Tuning a minibinder against a Massilia DUF2314 protein

The target is a DUF2314 domain-containing protein from Massilia, possibly just one domain of it. Its binding site combines a beta strand with neighbouring helices and loops.

Target sequence: MKLTAVLTLLLLTATANAQVGDRMVMARDENPAMAAAITKAQASLDTFLATSAKPPAGAGMFRLKVKITDENGIEHMWVMPFEQTKTGFTGTIANDPQIVESVENGEEITFKRADISDWGYVQNGKQKGSFTVCALFNTMPANVVKQYREQHGFEC

Starting minibinder, 92 residues: MKNKRVKFEIWFFSSDSYIEIIAEEDGREYQVYLKKDGDKSKYSIYKYNEEKEDFDFEDEKDSFEDMLDFMGIEKSDSSDGSSEDDSNYKIK

The predicted pose of the binder on its target:
């Protein structure tokens, strides 16, 4: 009796067990507006850093949005305060992580320019930067967007 | 559906957050809005409706765990070093 037939059946059954009702789904997070927002934030980062170093009148809450990834997922969290270093950045996590376990609110972290997905500050009650927030408005319910815009001084 | 993983990606506005959950295998997509008021949290759950090409309100929960239970999502006991696009969360 040849074991080759048994091995072949095991290989075929392994390949045939992928009969879950799978669909290929275009990921919604491939939003062109978000990709454009990240690009805009990264392209203007040096201007932001210069502004944060010499704040204009009425400006505050200078912050960077940093992409944190671990086994549980991805969180783009605000970091405030921050400091540019010779090799990158340091700063303090300013949000309560919901899924990532690699960082905590209030923890000082080290990160690279490539990890920065956005920047923001507030001047005279109005949001500057925060391009990724504005991009998210494009896919959110209109009443939720109106609420955030009015509560936080977004003009987008 | 033995190992259906989800993509978890979270974007913060300020103290409030936007949570995007994509269940790749069955095409479900959620947007969840977290509002915090001191120690209290509210998770407002919206689900993508492909016919409308828009999100419909589903429910509101008082905890992250209750939100996951509503969506049928659980944290897996993973040691396999999942890719960056997949989380340790999966569909029950």
């Amino acid at each position: 009796m040849k074991l080759t037939a048994v091995l072949t059946l095991l290989l075929l059954t392994a390949t045939a067990n992928a009969q879950v009702g799978d669909r290929m789904v275009m990921a919604r997070d491939e939003n062109p507006a978000m990709a454009a927002a990240i690009t805009k934030a990264q392209a203007s980062l040096d201007t932001f850093l210069a502004t944060s170093a010499k704040p204009p009148a009425g400006a505050g809450m200078f912050r960077l949005k940093v992409k944190i990834t671990d086994e549980n997922g991805i969180e783009h969290m605000w970091v405030m305060p921050f400091e540019q270093t010779k090799t990158g950045f340091t700063g303090t996590i300013a949000n309560d992580p919901q899924i990532v376990e690699s960082v905590e609110n209030g923890e000082e972290i080290t990160f690279k320019r490539a990890d920065i997905s956005d920047w923001g500050y507030v001047q005279n009650g109005k949001q500057k930067g925060s391009f990724t927030v504005c991009a998210l408005f494009n896919t959110m319910p209109a009443n939720v967007v109106k609420q955030y815009r009015e509560q936080h001084g977004f003009e987008c | 559906m033995k190992n259906k993983r989800v993509k978890f990606e979270i974007w913060f506005f300020s103290s409030d957050s936007y949570i995007e959950i994509i269940a790749e295998e069955d095409g479900r997509e959620y947007q969840v809005y977290l509002k915090k008021d001191g120690d209290k949290s509210k998770y407002s759950i919206y689900k993508y409706n492909e016919e409308k090409e828009d999100f419909d309100f589903e429910d509101e929960k008082d905890s992250f765990e209750d939100m996951l239970d509503f969506m049928g999502i659980e944290k897996s006991d993973s040691s396999d070093g999942s890719s960056e696009d997949d989380s340790n969360y999966k569909i029950k």

All structures and binding effects here are computed, not measured. Each round mutates the reference, the best design so far. Mutated residues are the binder's, and the partners they touch are the target's.

1. Does binding improve with tyrosine in place of Phe13, proline in place of Asp16 and glutamate in place of Tyr18? Phe13 nestles among the target's Val133, Leu136, Met140 and Tyr148, Asp16 grazes Tyr148, and Tyr18 rests on Leu136. No, predicted binding is far worse. No reliable pose emerges, so contacts cannot explain why.

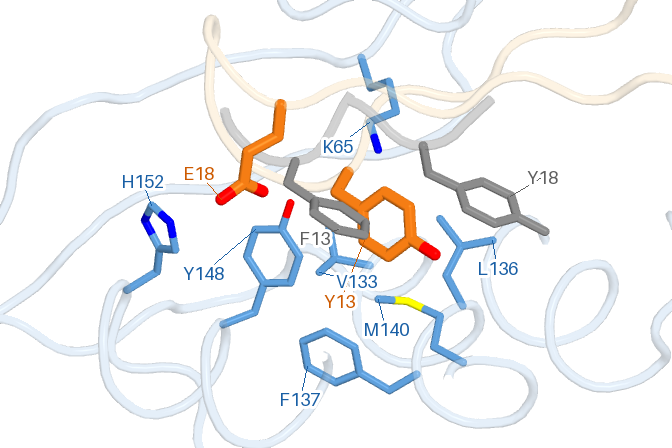
Tyrosine for Phe13 and glutamate for Tyr18, overlaid on the earlier pose near target Leu136 and Met140, with old side chains gray, new ones orange and target residues blue. Throughout, dashed lines are the polar contacts of just the one model drawn; the description keeps to bonds found in a majority of the models.

2. Is there a penalty for glutamate in place of Trp11, methionine in place of Gly27 and asparagine in place of Tyr33? Trp11 lies against a patch including Met34, Ile38 and Leu136, Tyr33 touches Met140, and Gly27 has no steady partner. Yes, a penalty is predicted. The pose shifts, Glu11 forms salt bridges with target Arg28 and Lys65, and Asn33 hydrogen-bonds to Tyr148. These polar links probably cannot repay the lost hydrophobic packing.

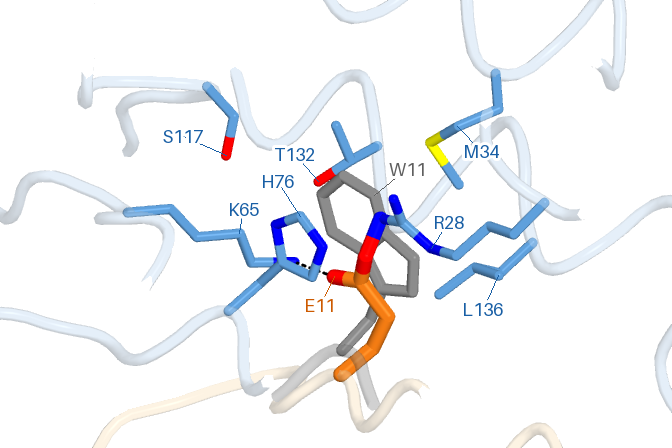
Glutamate for Trp11, with target Arg28, Met34, Lys65 and Leu136.

3. What are tyrosine in place of Phe12 and phenylalanine in place of Tyr18 likely to do? Phe12 lies against Met77 and Asn95, and Tyr18 against Leu136. They are predicted to enhance binding, and this becomes the reference. In a shifted pose, Tyr12 adds hydrogen bonds to Glu75 and the Asp96 backbone, while Phe18 meets Gln98. The added hydroxyl plausibly suits these polar surroundings, though either mutation could be responsible.

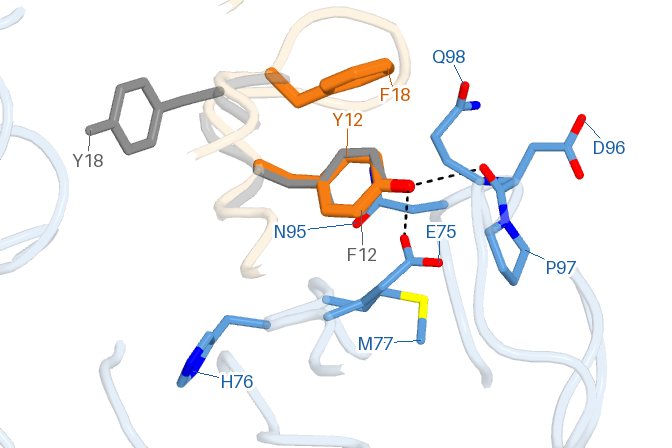
Tyrosine for Phe12 and phenylalanine for Tyr18, with target Glu75, Asp96 and Gln98.

4. Is the binder poorer with methionine in place of Phe13, glycine in place of Ser14 and glutamate in place of Gln31? Phe13 occupies the patch around Val133, the Ser14 backbone bonds to Asn95, and Gln31 hydrogen-bonds to Thr139. No, it is predicted to be far better, and all three carry forward. Met13 keeps the patch and gains a backbone hydrogen bond to Tyr148, Gly14 keeps Asn95, and Glu31 only grazes Thr139. The pose shifts, and binder Tyr12 and Ser17 both bond to Gln98. A more flexible loop may let the binder settle better.

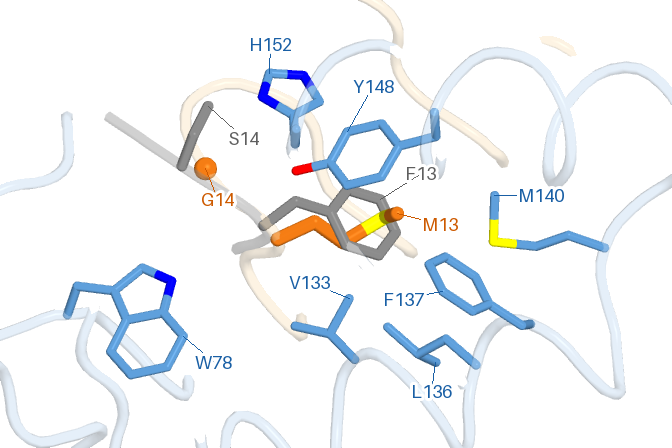
Methionine for Phe13 and glycine for Ser14, with target Val133, Leu136, Met140 and Tyr148.

5. Do asparagine in place of Asp16 and alanine in place of Glu84 improve binding? Asp16 leans on Tyr148, and Glu84 brushes Asp70. No, the prediction is roughly neutral, so the reference stays. Asn16 still meets Tyr148 and Ala84 has no lasting contact, suggesting neither loop charge matters much.

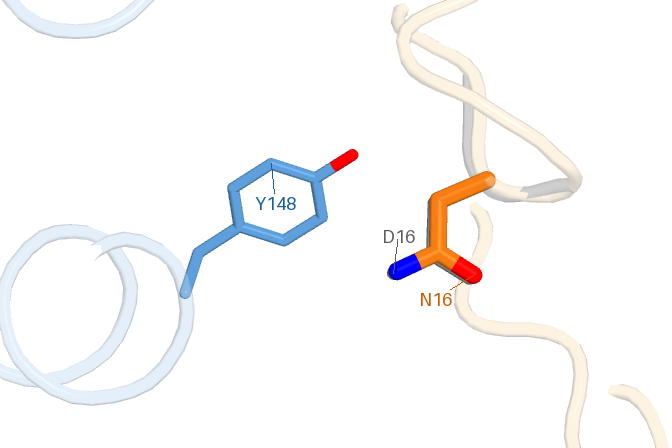
Asparagine for Asp16, beside target Tyr148.

6. Is there a cost to glutamine in place of Tyr12, leucine in place of Met13 and phenylalanine in place of Glu84? Tyr12 bonds to Glu75, Asp96 and Gln98, Met13 spans its hydrophobic patch, and Glu84 skims Asp70. Yes, the computed cost is large. Gln12 keeps most partners but loses Gln98, Leu13 packs only against Val133, and Phe84 finds no steady partner. Branched leucine may lack the reach of methionine or phenylalanine, though losing the Tyr12 ring could also matter.

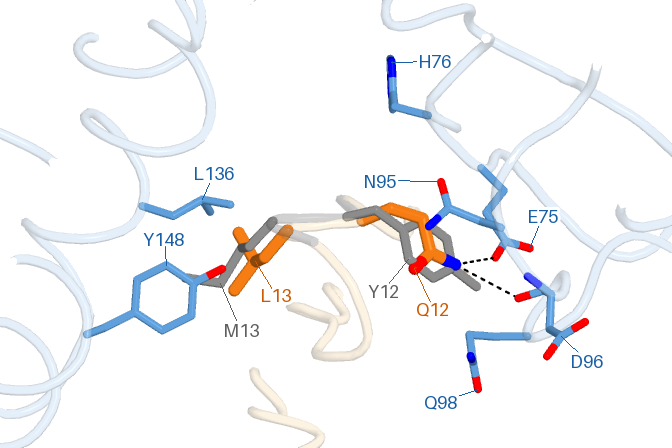
Glutamine for Tyr12 and leucine for Met13, with target Glu75, Gln98 and Leu136.

7. What should we expect from phenylalanine in place of Glu25, tryptophan in place of Arg28 and glutamine in place of Lys75? Glu25 has no stable contact, binder Arg28 bonds to the backbone of target Ala27, Arg28 and Glu30, and Lys75 pairs with Glu101. Predicted binding falls sharply. Phe25 remains unengaged, Trp28 moves to Thr139, and Gln75 hardly reaches Glu101. Losing both positively charged anchors is the likely cause.

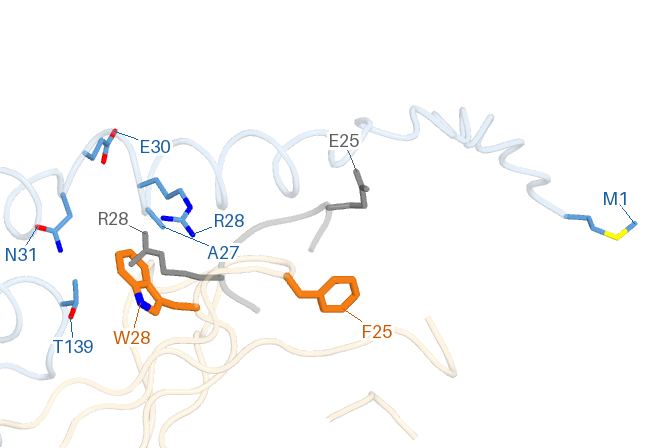
Tryptophan for binder Arg28 and phenylalanine for Glu25, with target Ala27, Arg28, Glu30 and Thr139.

8. Does a poorer binder result from asparagine in place of Phe8, serine in place of Glu31 and arginine in place of Lys75? Phe8 covers Ile99, Glu31 grazes Thr139, and Lys75 pairs with Glu101. Yes, a far poorer one is predicted. Ser31 bonds to the Thr139 backbone, but Asn8 leaves Ile99, and Arg75 loses the salt bridge despite keeping its charge. Either loss could contribute.

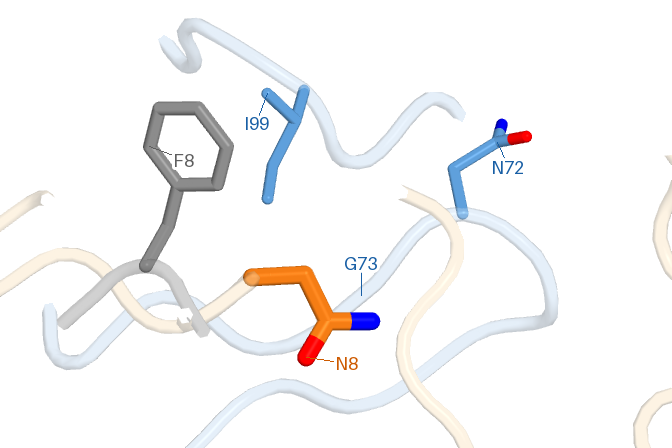
Asparagine for Phe8, with the old binder overlaid on the new pose near target Asn72 and Ile99.

9. Is binding improved by isoleucine in place of Glu9 and asparagine in place of Ile19? Glu9 touches Ile74 and hydrogen-bonds to His76, while Ile19 skims Gln98. No, modelled binding is much worse. Ile9 keeps only Ile74, and Asn19 has no steady partner. The missing His76 bond may matter, as may putting asparagine in a strand.

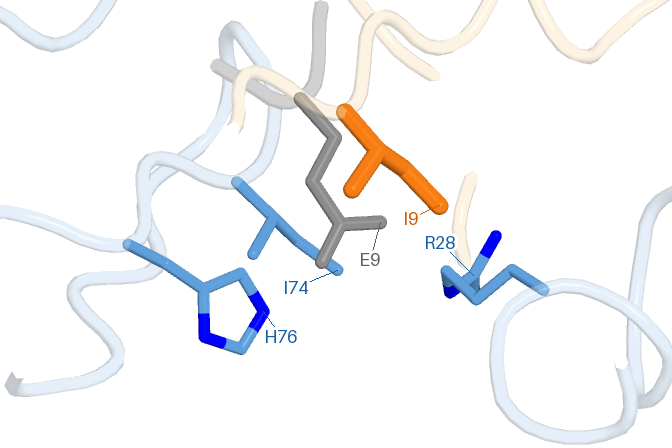
Isoleucine for Glu9, with target Ile74 and His76.

10. Any penalty from histidine in place of Ile19 and arginine in place of Tyr46? The old residues only brush Gln98 and Pro141, respectively. Yes, a large one is predicted. His19 makes no lasting contact, and Arg46 grazes Thr139 and Pro141. These contacts explain little, but the pose shifts, perhaps because the binder's own packing changes.

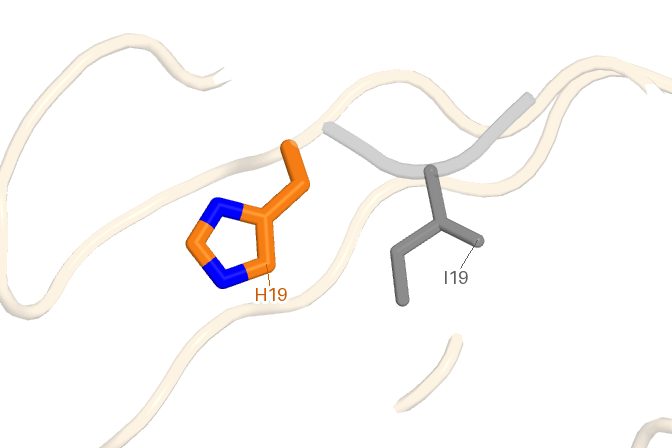
Histidine for Ile19, with the old binder overlaid on the new pose.

11. What is the likely effect of histidine in place of Trp11 and valine in place of both Glu25 and Tyr33? Trp11 contacts Met34, Ile38, His76, Thr132 and Leu136, Glu25 is unengaged, and Tyr33 touches Met140. Binding is expected to weaken greatly. The binder adopts a different pose, with His11 grazing Thr8 and Val33 against Arg23. Round 2 also replaces Trp11 and Tyr33, suggesting that one or both help seat the binder.

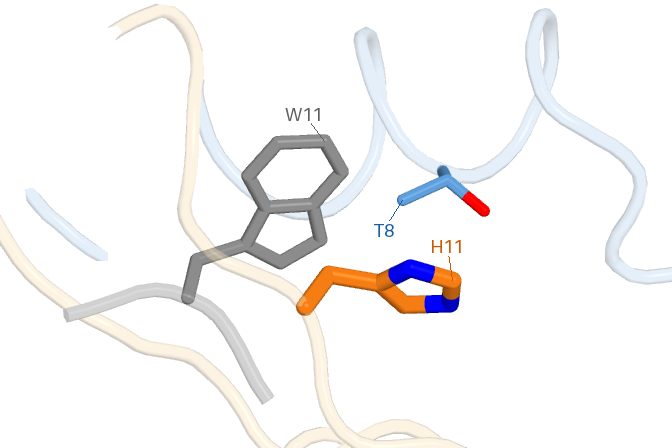
Histidine for Trp11, with the old binder overlaid on the new pose near target Thr8.

12. Is the binder weaker with valine in place of Ile10 and leucine in place of Glu50? Ile10 sits against Glu75, Gln98 and Ile99, and Glu50 forms a salt bridge with target Arg28. Yes, it is predicted to be far weaker. Val10 keeps its backbone pairing but loses Gln98, and Leu50 cannot form the bridge. Shorter reach and lost charge may both count.

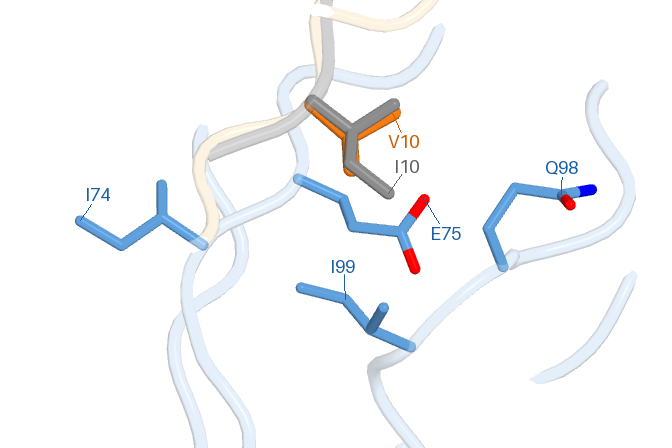
Valine for Ile10, with target Glu75, Gln98 and Ile99.

13. Do tryptophan in place of Asp16 and isoleucine in place of Phe18 strengthen binding? Asp16 touches Tyr148, and in the current reference Phe18 rests on Leu136 and Met140. No, predicted binding worsens. Both positions keep their partners and Trp16 adds Val144, but binder Gly14 and Ser17 lose their bonds to Asn95 and Gln98. The added bulk may distort the loop.

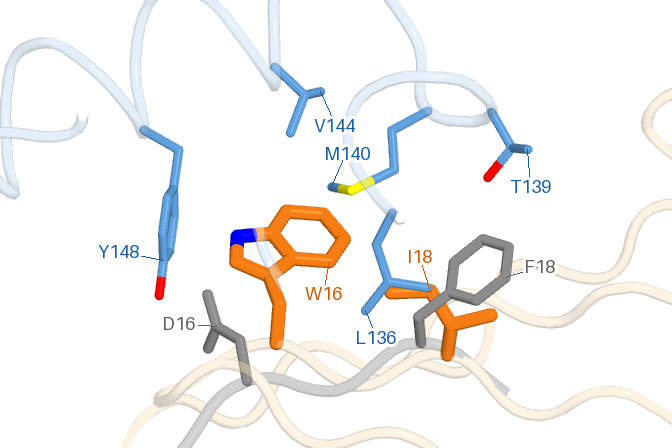
Isoleucine for Phe18 and tryptophan for Asp16, with target Leu136, Met140, Val144 and Tyr148.

14. Is there a price for arginine in place of Tyr33 and glutamine in place of Leu34? Tyr33 leans on Met140, and Leu34 brushes Gln98. None is predicted, and no bonus either, so the reference stands. Arg33 hydrogen-bonds to the Thr139 backbone and Gln34 to Gln98, perhaps offsetting lost packing. Tyr33 thus looks replaceable, which points toward Trp11 in rounds 2 and 11.

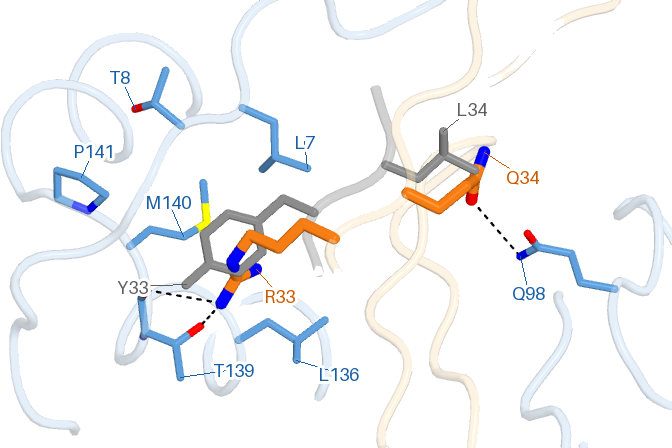
Arginine for Tyr33 and glutamine for Leu34, with target Gln98, Thr139 and Met140.

15. How might binding respond to methionine in place of both Phe8 and Glu31, and lysine in place of Glu20? Phe8 covers Ile99, while Glu31 skims Thr139 and Glu20 skims Asn31. It is predicted to diminish. Met8 retains Ile99, Met31 meets Met24, and Lys20 bonds to the backbone of target Arg28. Binder Ser17 loses Gln98 and Tyr12 switches to that residue's backbone, which may outweigh the gains.

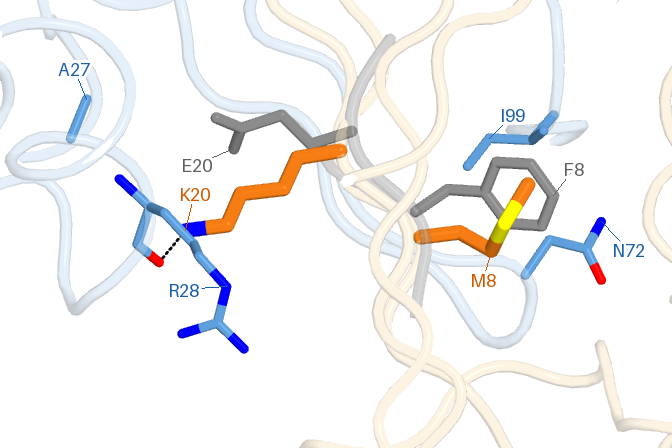
Methionine for Phe8 and lysine for Glu20, with the old binder overlaid on the new pose near target Arg28 and Ile99.

The best design comes from round 4 and is predicted to bind far better than the start, with a confidently modelled interface. It carries Tyr12 and Phe18 from round 3, plus Met13, Gly14 and Glu31.

Final sequence: MKNKRVKFEIWYMGSDSFIEIIAEEDGREYEVYLKKDGDKSKYSIYKYNEEKEDFDFEDEKDSFEDMLDFMGIEKSDSSDGSSEDDSNYKIK

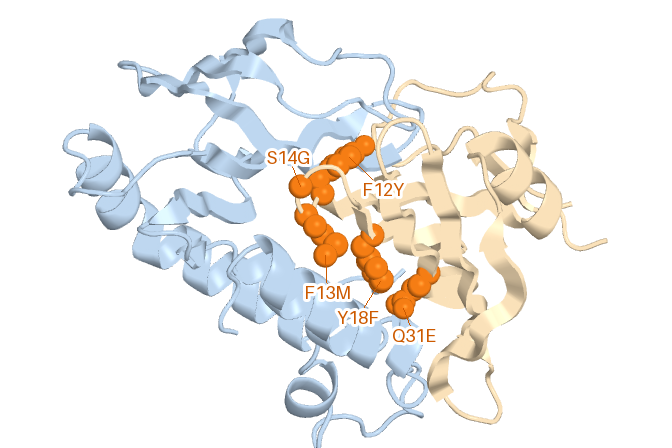
The final complex, with the target pale blue, the binder pale orange and side chains that differ from the start as orange spheres.

The predictions favor a binder strand, residues 8 to 12, that pairs with the backbone of target Ile74 and His76. Since mutations always come in groups, individual preferences are inferences. Along that strand they are an aromatic ring at 8, a hydrogen-bonding glutamate at 9, isoleucine at 10, a large hydrophobic tryptophan at 11 and tyrosine at 12. Beyond it, flexible Met13 and Gly14, together with Phe18, appear to suit the target's Leu136 and Met140 patch and its surroundings. Binder Arg28, Glu50 and Lys75 supply charged anchors.

The predictions argue against shrinking the strand's hydrophobic side chains, removing those anchors, crowding the loop or making binder Ile19 polar. The hydrogen bond from binder Tyr12 to the side chain of target Gln98 also looks worth preserving, since it disappears in many variants with weaker predicted binding.